Client: The target is a WD repeat-containing protein from Neoptera: MCLCLIAQLRGHTAELSNCVWNFACELIATSSLDSTACIWDMRQLDKTLYHIKDHTDEVLDVAFDSTGKRLATASNDCTARVWDVYASADTTARLWLVESGLCSQILAGHEGEVFSSAFNYSGDIILTASKDNTCRLWR
The starting minibinder is: GEVELYLLRARRREGDEVVEYLPAVIVEVDPETGELRIRAATIAAYRSNGRRRAVDEDADISEEDLLEVIRRALQ

The two are predicted to dock like this:
């Protein structure tokens, strides 16, 4: 078994806070103190698939749901957000490069930085943790 | 900043399948010494014999293995 480097993934302009694979091992999501998150496609490593720029402060965490079709981000801007990674199911990746990202929910209500976000197994509940000393469940 | 993201790969054959491990590694570079330290790593695994499927398999890949490959690539 030979371990080798295949890429350096560049696009963030400040420290990365987390990186995760989706379940299918086709996509990587990253979060960064540059207030963005990125999605990278293993099939086209020369560019980011998607660059999420909507948060107004550092992105501290990122997580896929079990299907890999939804992504949650957590931020110092006291929100979490939910994104639809796939806009269409009729082609493999053509619509994944949409410019704005498909933010389907803004999880606002925390009174402090949101430092963690996750989906439950079925993907119908989102858990967030905040420096306001609460954990919240969102449907 | 001083933090960089690397994607690595390791493969082995098991019968008619290939097992592939994909470490994604966040590395911090000490600006004074140039020493590398892993901040985070996540390793995906999949099997393929024509159609790729993700698996939950641990790789025998240490942090020092990861750093050695990254150090070599940076020379």
């Amino acid at each position: 078994m030979c371990l080798c480097l295949i890429a350096q993934l560049r696009g963030h302009t400040a420290e990365l806070s987390n990186c995760v694979w989706n379940f299918a091992c086709e996509l990587i999501a990253t979060s960064s103190l540059d207030s963005t998150a990125c999605i990278w496609d293993m099939r086209q490593l020369d560019k980011t698939l998607y660059h999420i720029k909507d948060h107004t402060d550092e992105v501290l965490d990122v997580a896929f749901d079990s299907t890999g079709k939804r992504l949650a981000t957590a931020s110092n801007d006291c929100t979490a957000r939910v994104w639809d990674v796939y806009a269409s199911a009729d082609t493999t990746a053509r619509l994944w490069l949409v410019e704005s990202g498909l933010c389907s929910q803004i999880l606002a209500g925390h009174e402090g930085e949101v430092f963690s976000s996750a989906f439950n197994y079925s993907g119908d509940i989102i858990l967030t943790a905040s420096k306001d000393n609460t954990c919240r469940l969102w449907r | 900043g001083e933090v960089e993201l690397y994607l690595l790969r390791a493969r082995r054959r098991e019968g008619d399948e290939v097992v592939e491990y994909l470490p994604a590694v966040i590395v911090e570079v000490d600006p004074e010494t140039g020493e590398l330290r892993i901040r985070a790593a996540t390793i995906a695994a999949y099997r393929s014999n024509g159609r790729r499927r993700a698996v939950d398999e641990d790789a025998d890949i240490s942090e020092e293995d990861l750093l050695e490959v990254i150090r070599r690539a940076l020379q």
Where do they meet?

Consultant: Binder strand 1 pairs with the target strand spanning C4 to L9. Neighbouring binder strands cover target C19 and W21, and a helix rests on target L3 and L5. All structures, and all verdicts on whether binding rises, falls or holds, are computed rather than measured.

Client: Trial 1 is L8T+R52Y. Binder L8 packs on target L3, C4 and L5; R52 has no steady partner. Does this strengthen predicted binding?

Consultant: No, it gets far weaker, with no reliable pose. Threonine probably covers that hydrophobic patch poorly, though R52Y may contribute.

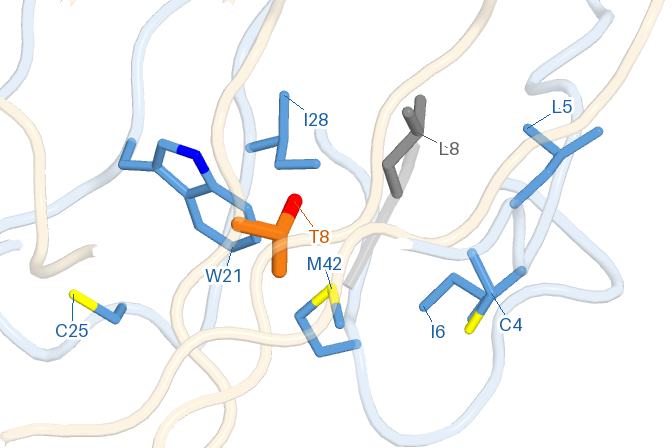
L8T overlaid on the parent's pose near target C4 and L5, with the old side chain gray, the new orange and the target blue. Dashes in these pictures mark polar contacts in a single prediction; the text counts only contacts that most of the models share.

Client: Trial 2 is V3I+A10Y+A24E+R39E. V3 touches target E15 and L16, A10 target M1 and L3. A24 grazes target C19, W21 and I28, and R39 salt-bridges target E15. Is it predicted to bind less well?

Consultant: Yes, far less, with no dependable complex. Glutamates facing an acid and a hydrophobic patch are plausible culprits.

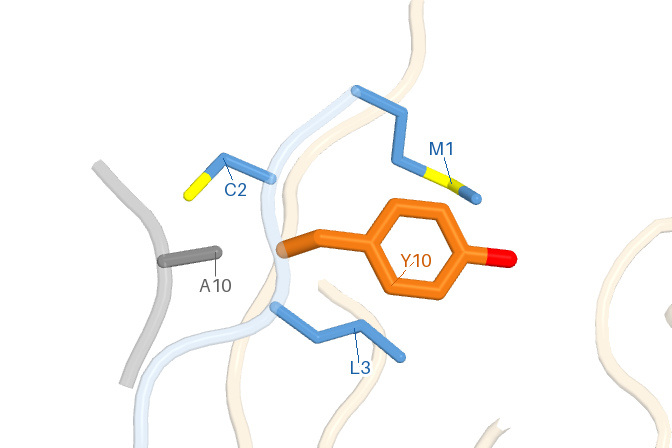
A10Y beside target M1, C2 and L3.

Client: Trial 3 is L7I+R12A. L7 pairs with the target backbone and packs on target I6, W21, M42 and L45; R12 touches target M1. Variant and parent bind about equally in the model: true or false?

Consultant: False; the variant is worse. A12 still touches target M1. I7 keeps the pairing but trades target W21 and M42 for A7, L9 and I28, suggesting leucine's shape fits better.

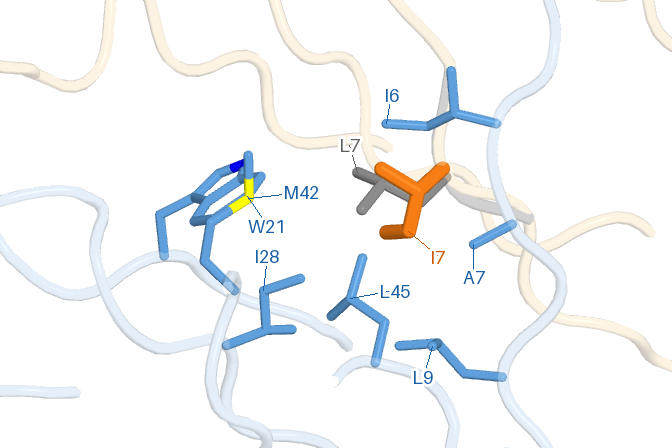
L7I among target I6, W21, I28 and M42.

Client: Trial 4, L7F+T42I, changes that leucine and T42, which lies on target C19, V20 and W21. Is the predicted effect on affinity positive, negative or null?

Consultant: Strongly negative, without a convincing pose. Either larger side chain could crowd target W21.

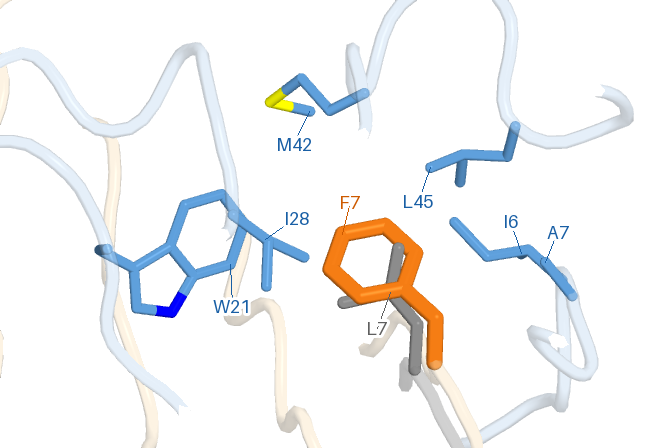
L7F near target W21, M42 and L45.

Client: Trial 5 is V3L+T42L+A44W+R52I. Besides V3, T42 and R52, it changes A44, which sits against target W21 and C25. Predicted gain, loss or wash?

Consultant: A large loss; no placement is trustworthy. Extra bulk at binder 42 and 44 may hold the surfaces apart.

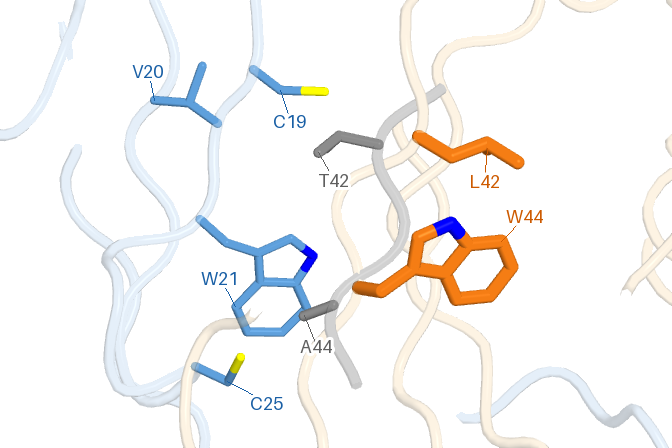
T42L and A44W overlaid on the parent's pose near target C19, W21 and C25.

Client: Trial 6 is A24I+R52I. A24 only brushes target C19, W21 and I28, and R52 is unpartnered. Does modelled binding strengthen?

Consultant: No, it stays about the same, so the parent stays. I24 packs on those residues, but losses elsewhere, including binder L22's hydrogen bond to target W21, may offset that.

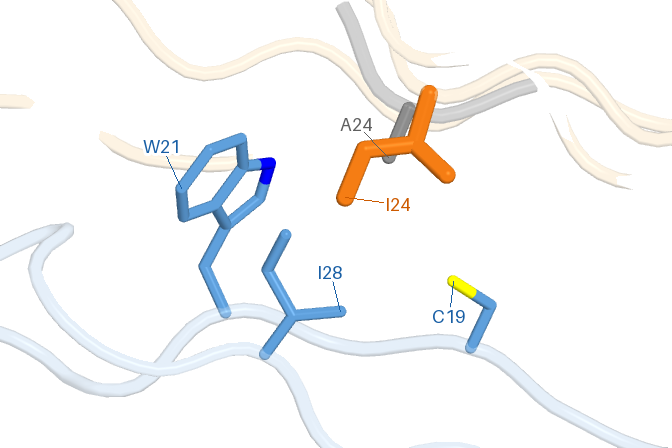
A24I beside target C19, W21 and I28.

Client: Trial 7 is L7H+I26A+A45E+A73L. Alongside L7 in its pocket, I26 covers target L16, N18 and C19, A45 grazes target C25, and A73 touches target L5. Is weaker binding predicted?

Consultant: Yes, much weaker, with no reliable pose. Polar histidine and a shortened residue 26 probably sacrifice hydrophobic packing.

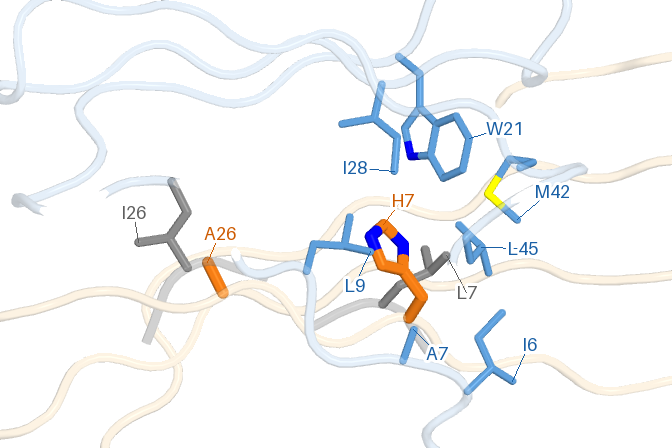
L7H and I26A overlaid on the parent's pose near target I6, L9 and W21.

Client: Trial 8 is L7W+R52L, replacing the leucine against target W21 and the unpartnered arginine. Predicted binding is about equal: true or false?

Consultant: False; it is far worse, and the docking is uncertain. Since trial 6 tolerates losing R52, tryptophan's bulk is the likelier cause.

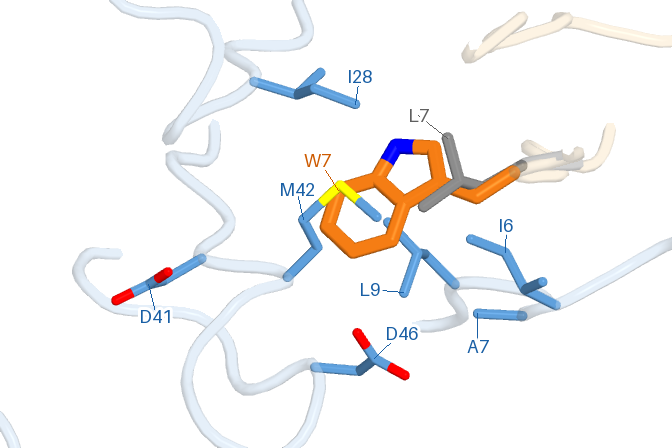
L7W near target I6, I28 and M42.

Client: Trial 9 is L7Y+I26V, changing the same leucine and the isoleucine over target L16 and C19. Is the computed effect positive, negative or null?

Consultant: Strongly negative, with no credible pose. Another ring at binder 7 suggests crowding, although I26V may add to it.

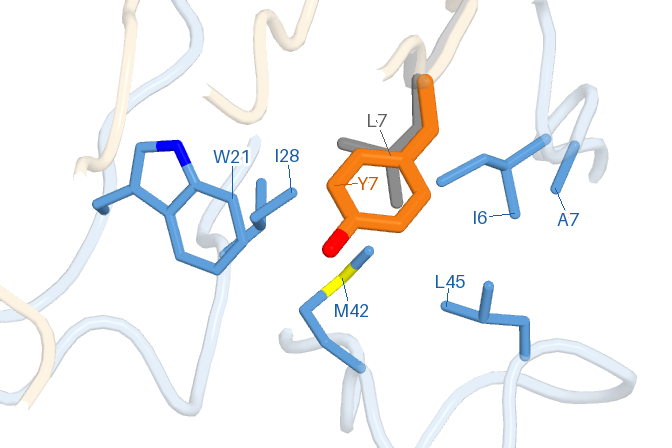
L7Y near target I6, W21 and M42.

Client: Trial 10 is A24L+A54P. A24 skims target C19, W21 and I28; A54 skims target F23 and C25. Predicted gain, loss or wash?

Consultant: A gain, making this the parent. L24 packs on target C19 and I28, and P54 on target F23 and A24. Better hydrophobic coverage probably outweighs some lost contacts, though neither mutation is isolated.

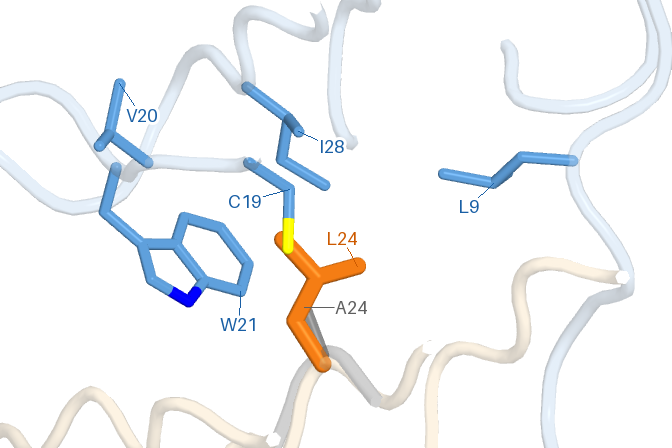
A24L beside target C19, W21 and I28.

Client: Trial 11 is L7E+R11S+I26F+A45L. L7 occupies its pocket and I26 touches target C19, while R11 grazes target M1 and C2, and A45 target C25. Does predicted binding strengthen?

Consultant: No, it weakens greatly, leaving no dependable pose. Burying glutamate among hydrophobic residues is probably costly.

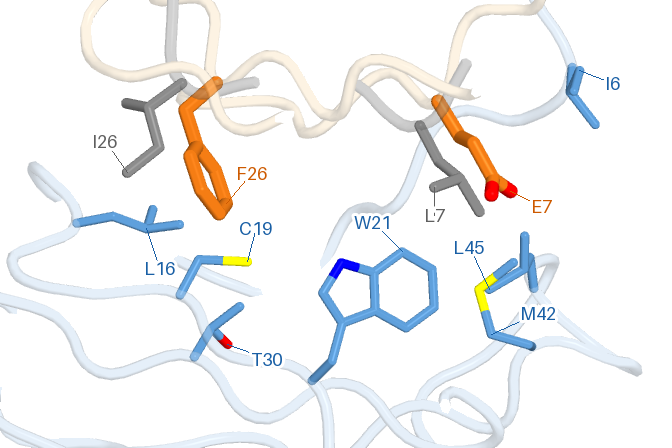
L7E and I26F near target L16, C19, W21 and M42.

Client: Trial 12 is A10P+L24A. A10 rests on target M1 and L3, L24 on target C19 and I28. Does it bind less well in the model?

Consultant: Yes, far less, with no convincing placement. The starting design docks with A24, so suspicion falls on proline distorting strand 1.

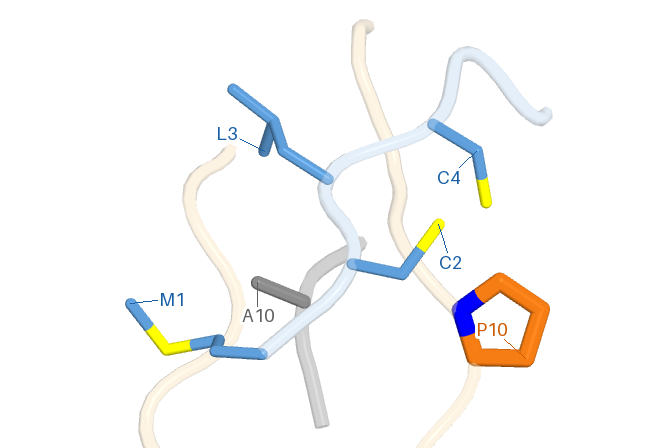
A10P overlaid on the parent's pose beside target M1 to C4.

Client: Trial 13 is L7P+R11V. L7's backbone bonds to target I6 and A7; R11 brushes target M1 and C2. Computed binding matches the parent's: true or false?

Consultant: False; it is much worse, with no reliable complex. Proline lacks a backbone NH and likely breaks the strand pairing.

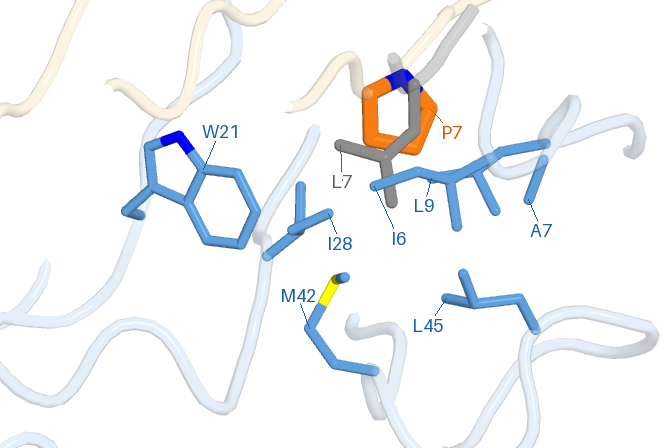
L7P near target I6, A7 and W21.

Client: Trial 14 is A45Y+V69D. A45 grazes target C25, and helix residue V69 covers target L3, C4 and L5. Is the predicted effect positive, negative or null?

Consultant: Strongly negative. Y45 finds no steady partner, and D69 keeps only target L3. A charge probably suits this hydrophobic strand poorly.

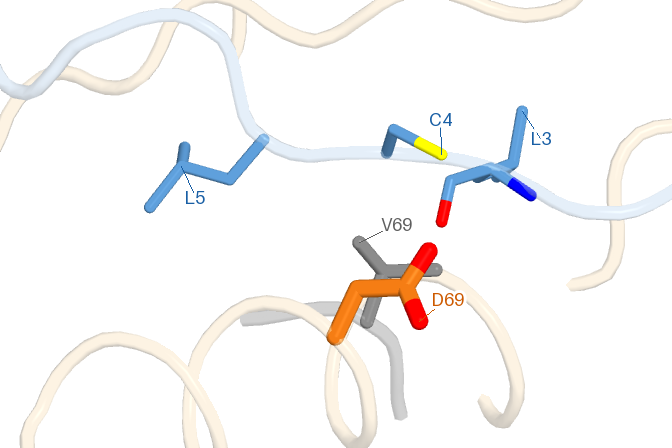
V69D beside target L3, C4 and L5.

Client: Trial 15 is Y6I+L24F+T42I+I61D. Y6 touches target L5 and Q8, L24 target C19 and I28, and I61 target M1 and L3; T42 now skims target C19 and W21. Modelled gain, loss or wash?

Consultant: A large loss, with no trustworthy pose. Crowding near target C19 or the new charge could each explain it.

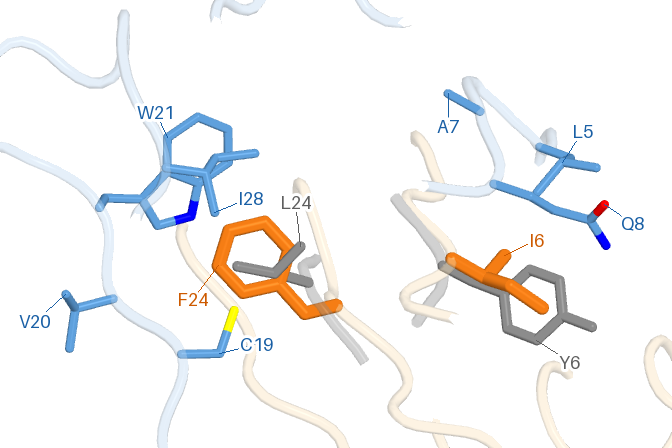
L24F and Y6I near target L5, Q8, C19 and I28.

Client: Trial 16 is E4N+A40K. E4 hardly reaches target Q8, and A40 has no steady contact. Does this strengthen predicted binding?

Consultant: Yes, and it becomes the parent. N4 hydrogen-bonds to target Q8, and K40 to target N18 and the C19 backbone. Both plausibly help by pairing polar groups around the hydrophobic centre.

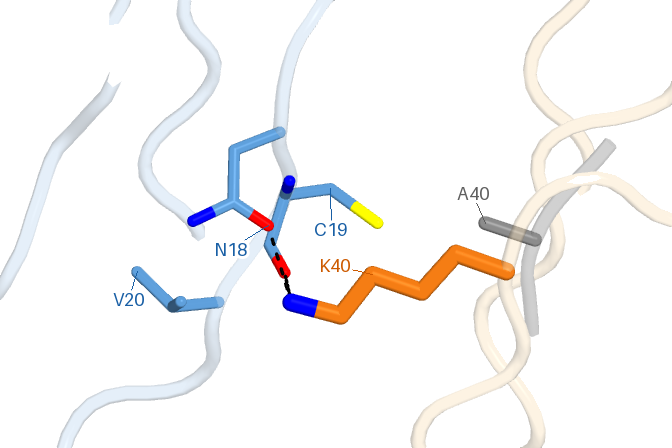
A40K beside target N18, C19 and V20.

Client: Trial 17 is V3I+R11I. V3 packs on target E15; R11 brushes target M1 and C2. Is it expected to bind less well?

Consultant: Yes, less well. I3 adds target L16, and I11 remains peripheral, so the contacts don't explain the drop.

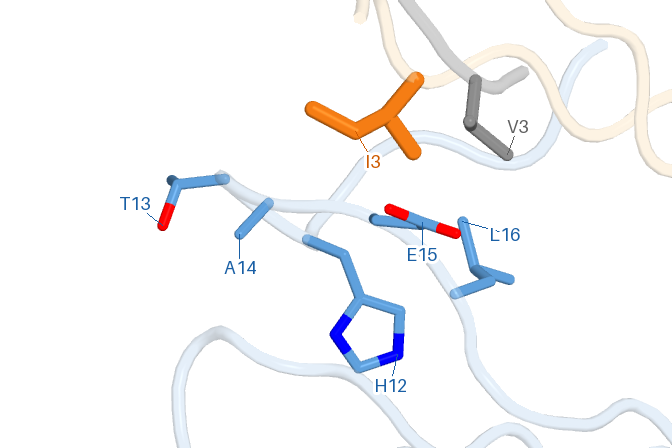
V3I beside target E15 and L16.

Client: Trial 18 is V3L+N4L+L5Y+R9K. V3 touches target E15 and N4 bonds to target Q8. Binder L5 and R9 pair with the target strand, L5 covering target L9, L16 and C19, and R9 target I6. Predicted binding is about equal: true or false?

Consultant: False; it is far worse. The pairing survives and Y5 bonds to the target A14 backbone, but Y5 loses target C19, L4 loses the hydrogen bond, and binder L24, K40 and A44 shed contacts. Tyrosine may shift the fit.

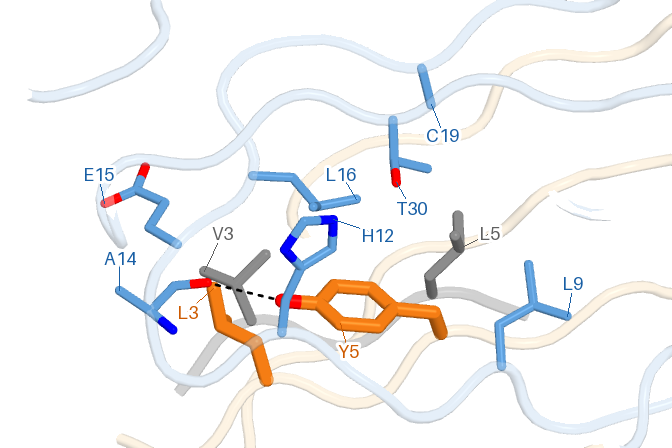
L5Y and V3L near target L9, A14, E15 and L16.

Client: Trial 19 is V3Q+A10G+R39L+T42S. V3 packs on target E15, which R39 salt-bridges. A10 touches target M1 and L3, and T42 target C19. Is the predicted effect positive, negative or null?

Consultant: Positive, so these mutations stay. Q3 hydrogen-bonds to the target L16 backbone, and the backbones of binder S42 and L22 bond to target W21. Those bonds may outweigh the lost salt bridge and G10's lighter contact, but no mutation can be credited individually.

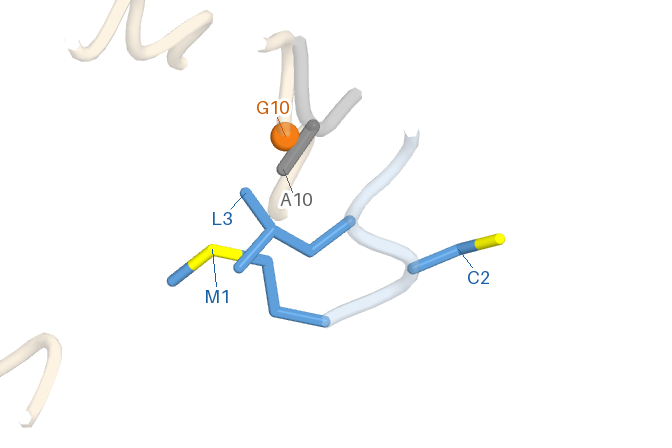
A10G beside target M1, C2 and L3.

Client: Which design is best overall?

Consultant: That one, combining trials 10, 16 and 19, with a confident modelled interface and far better predicted binding than the start: GEQNLYLLRGRRREGDEVVEYLPLVIVEVDPETGELRILKASIAAYRSNGRRRPVDEDADISEEDLLEVIRRALQ

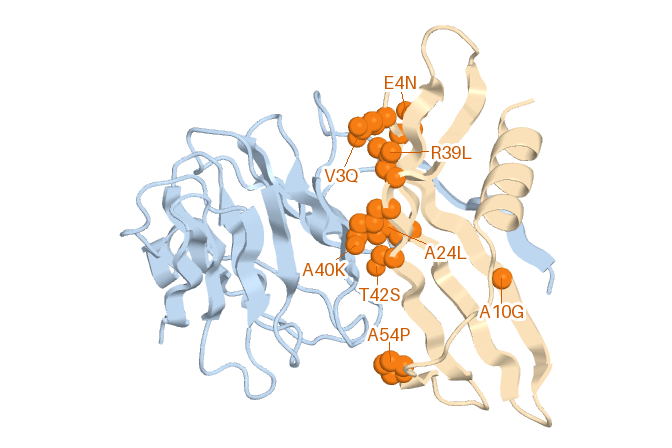
The final complex, target pale blue and binder pale orange, with changed side chains as orange spheres.

Client: What does this target want from a binder?

Consultant: The predictions favor an intact strand pairing through binder 5, 7 and 9, with leucines at 5, 7 and 8. Position 7 looks especially selective: every replacement fares worse, though always alongside other mutations. They also favor hydrophobic cover from binder L22, L24 and I26 around target C19 and W21, P54 on target F23, and V69 on target L3 to L5.

At the rim, they favor hydrogen-bonding side chains such as binder Q3, N4 and K40, with small residues at 10, 42 and 44. They argue against proline in strand 1, rings at 7, bulk at 42, and charges against the hydrophobic patches.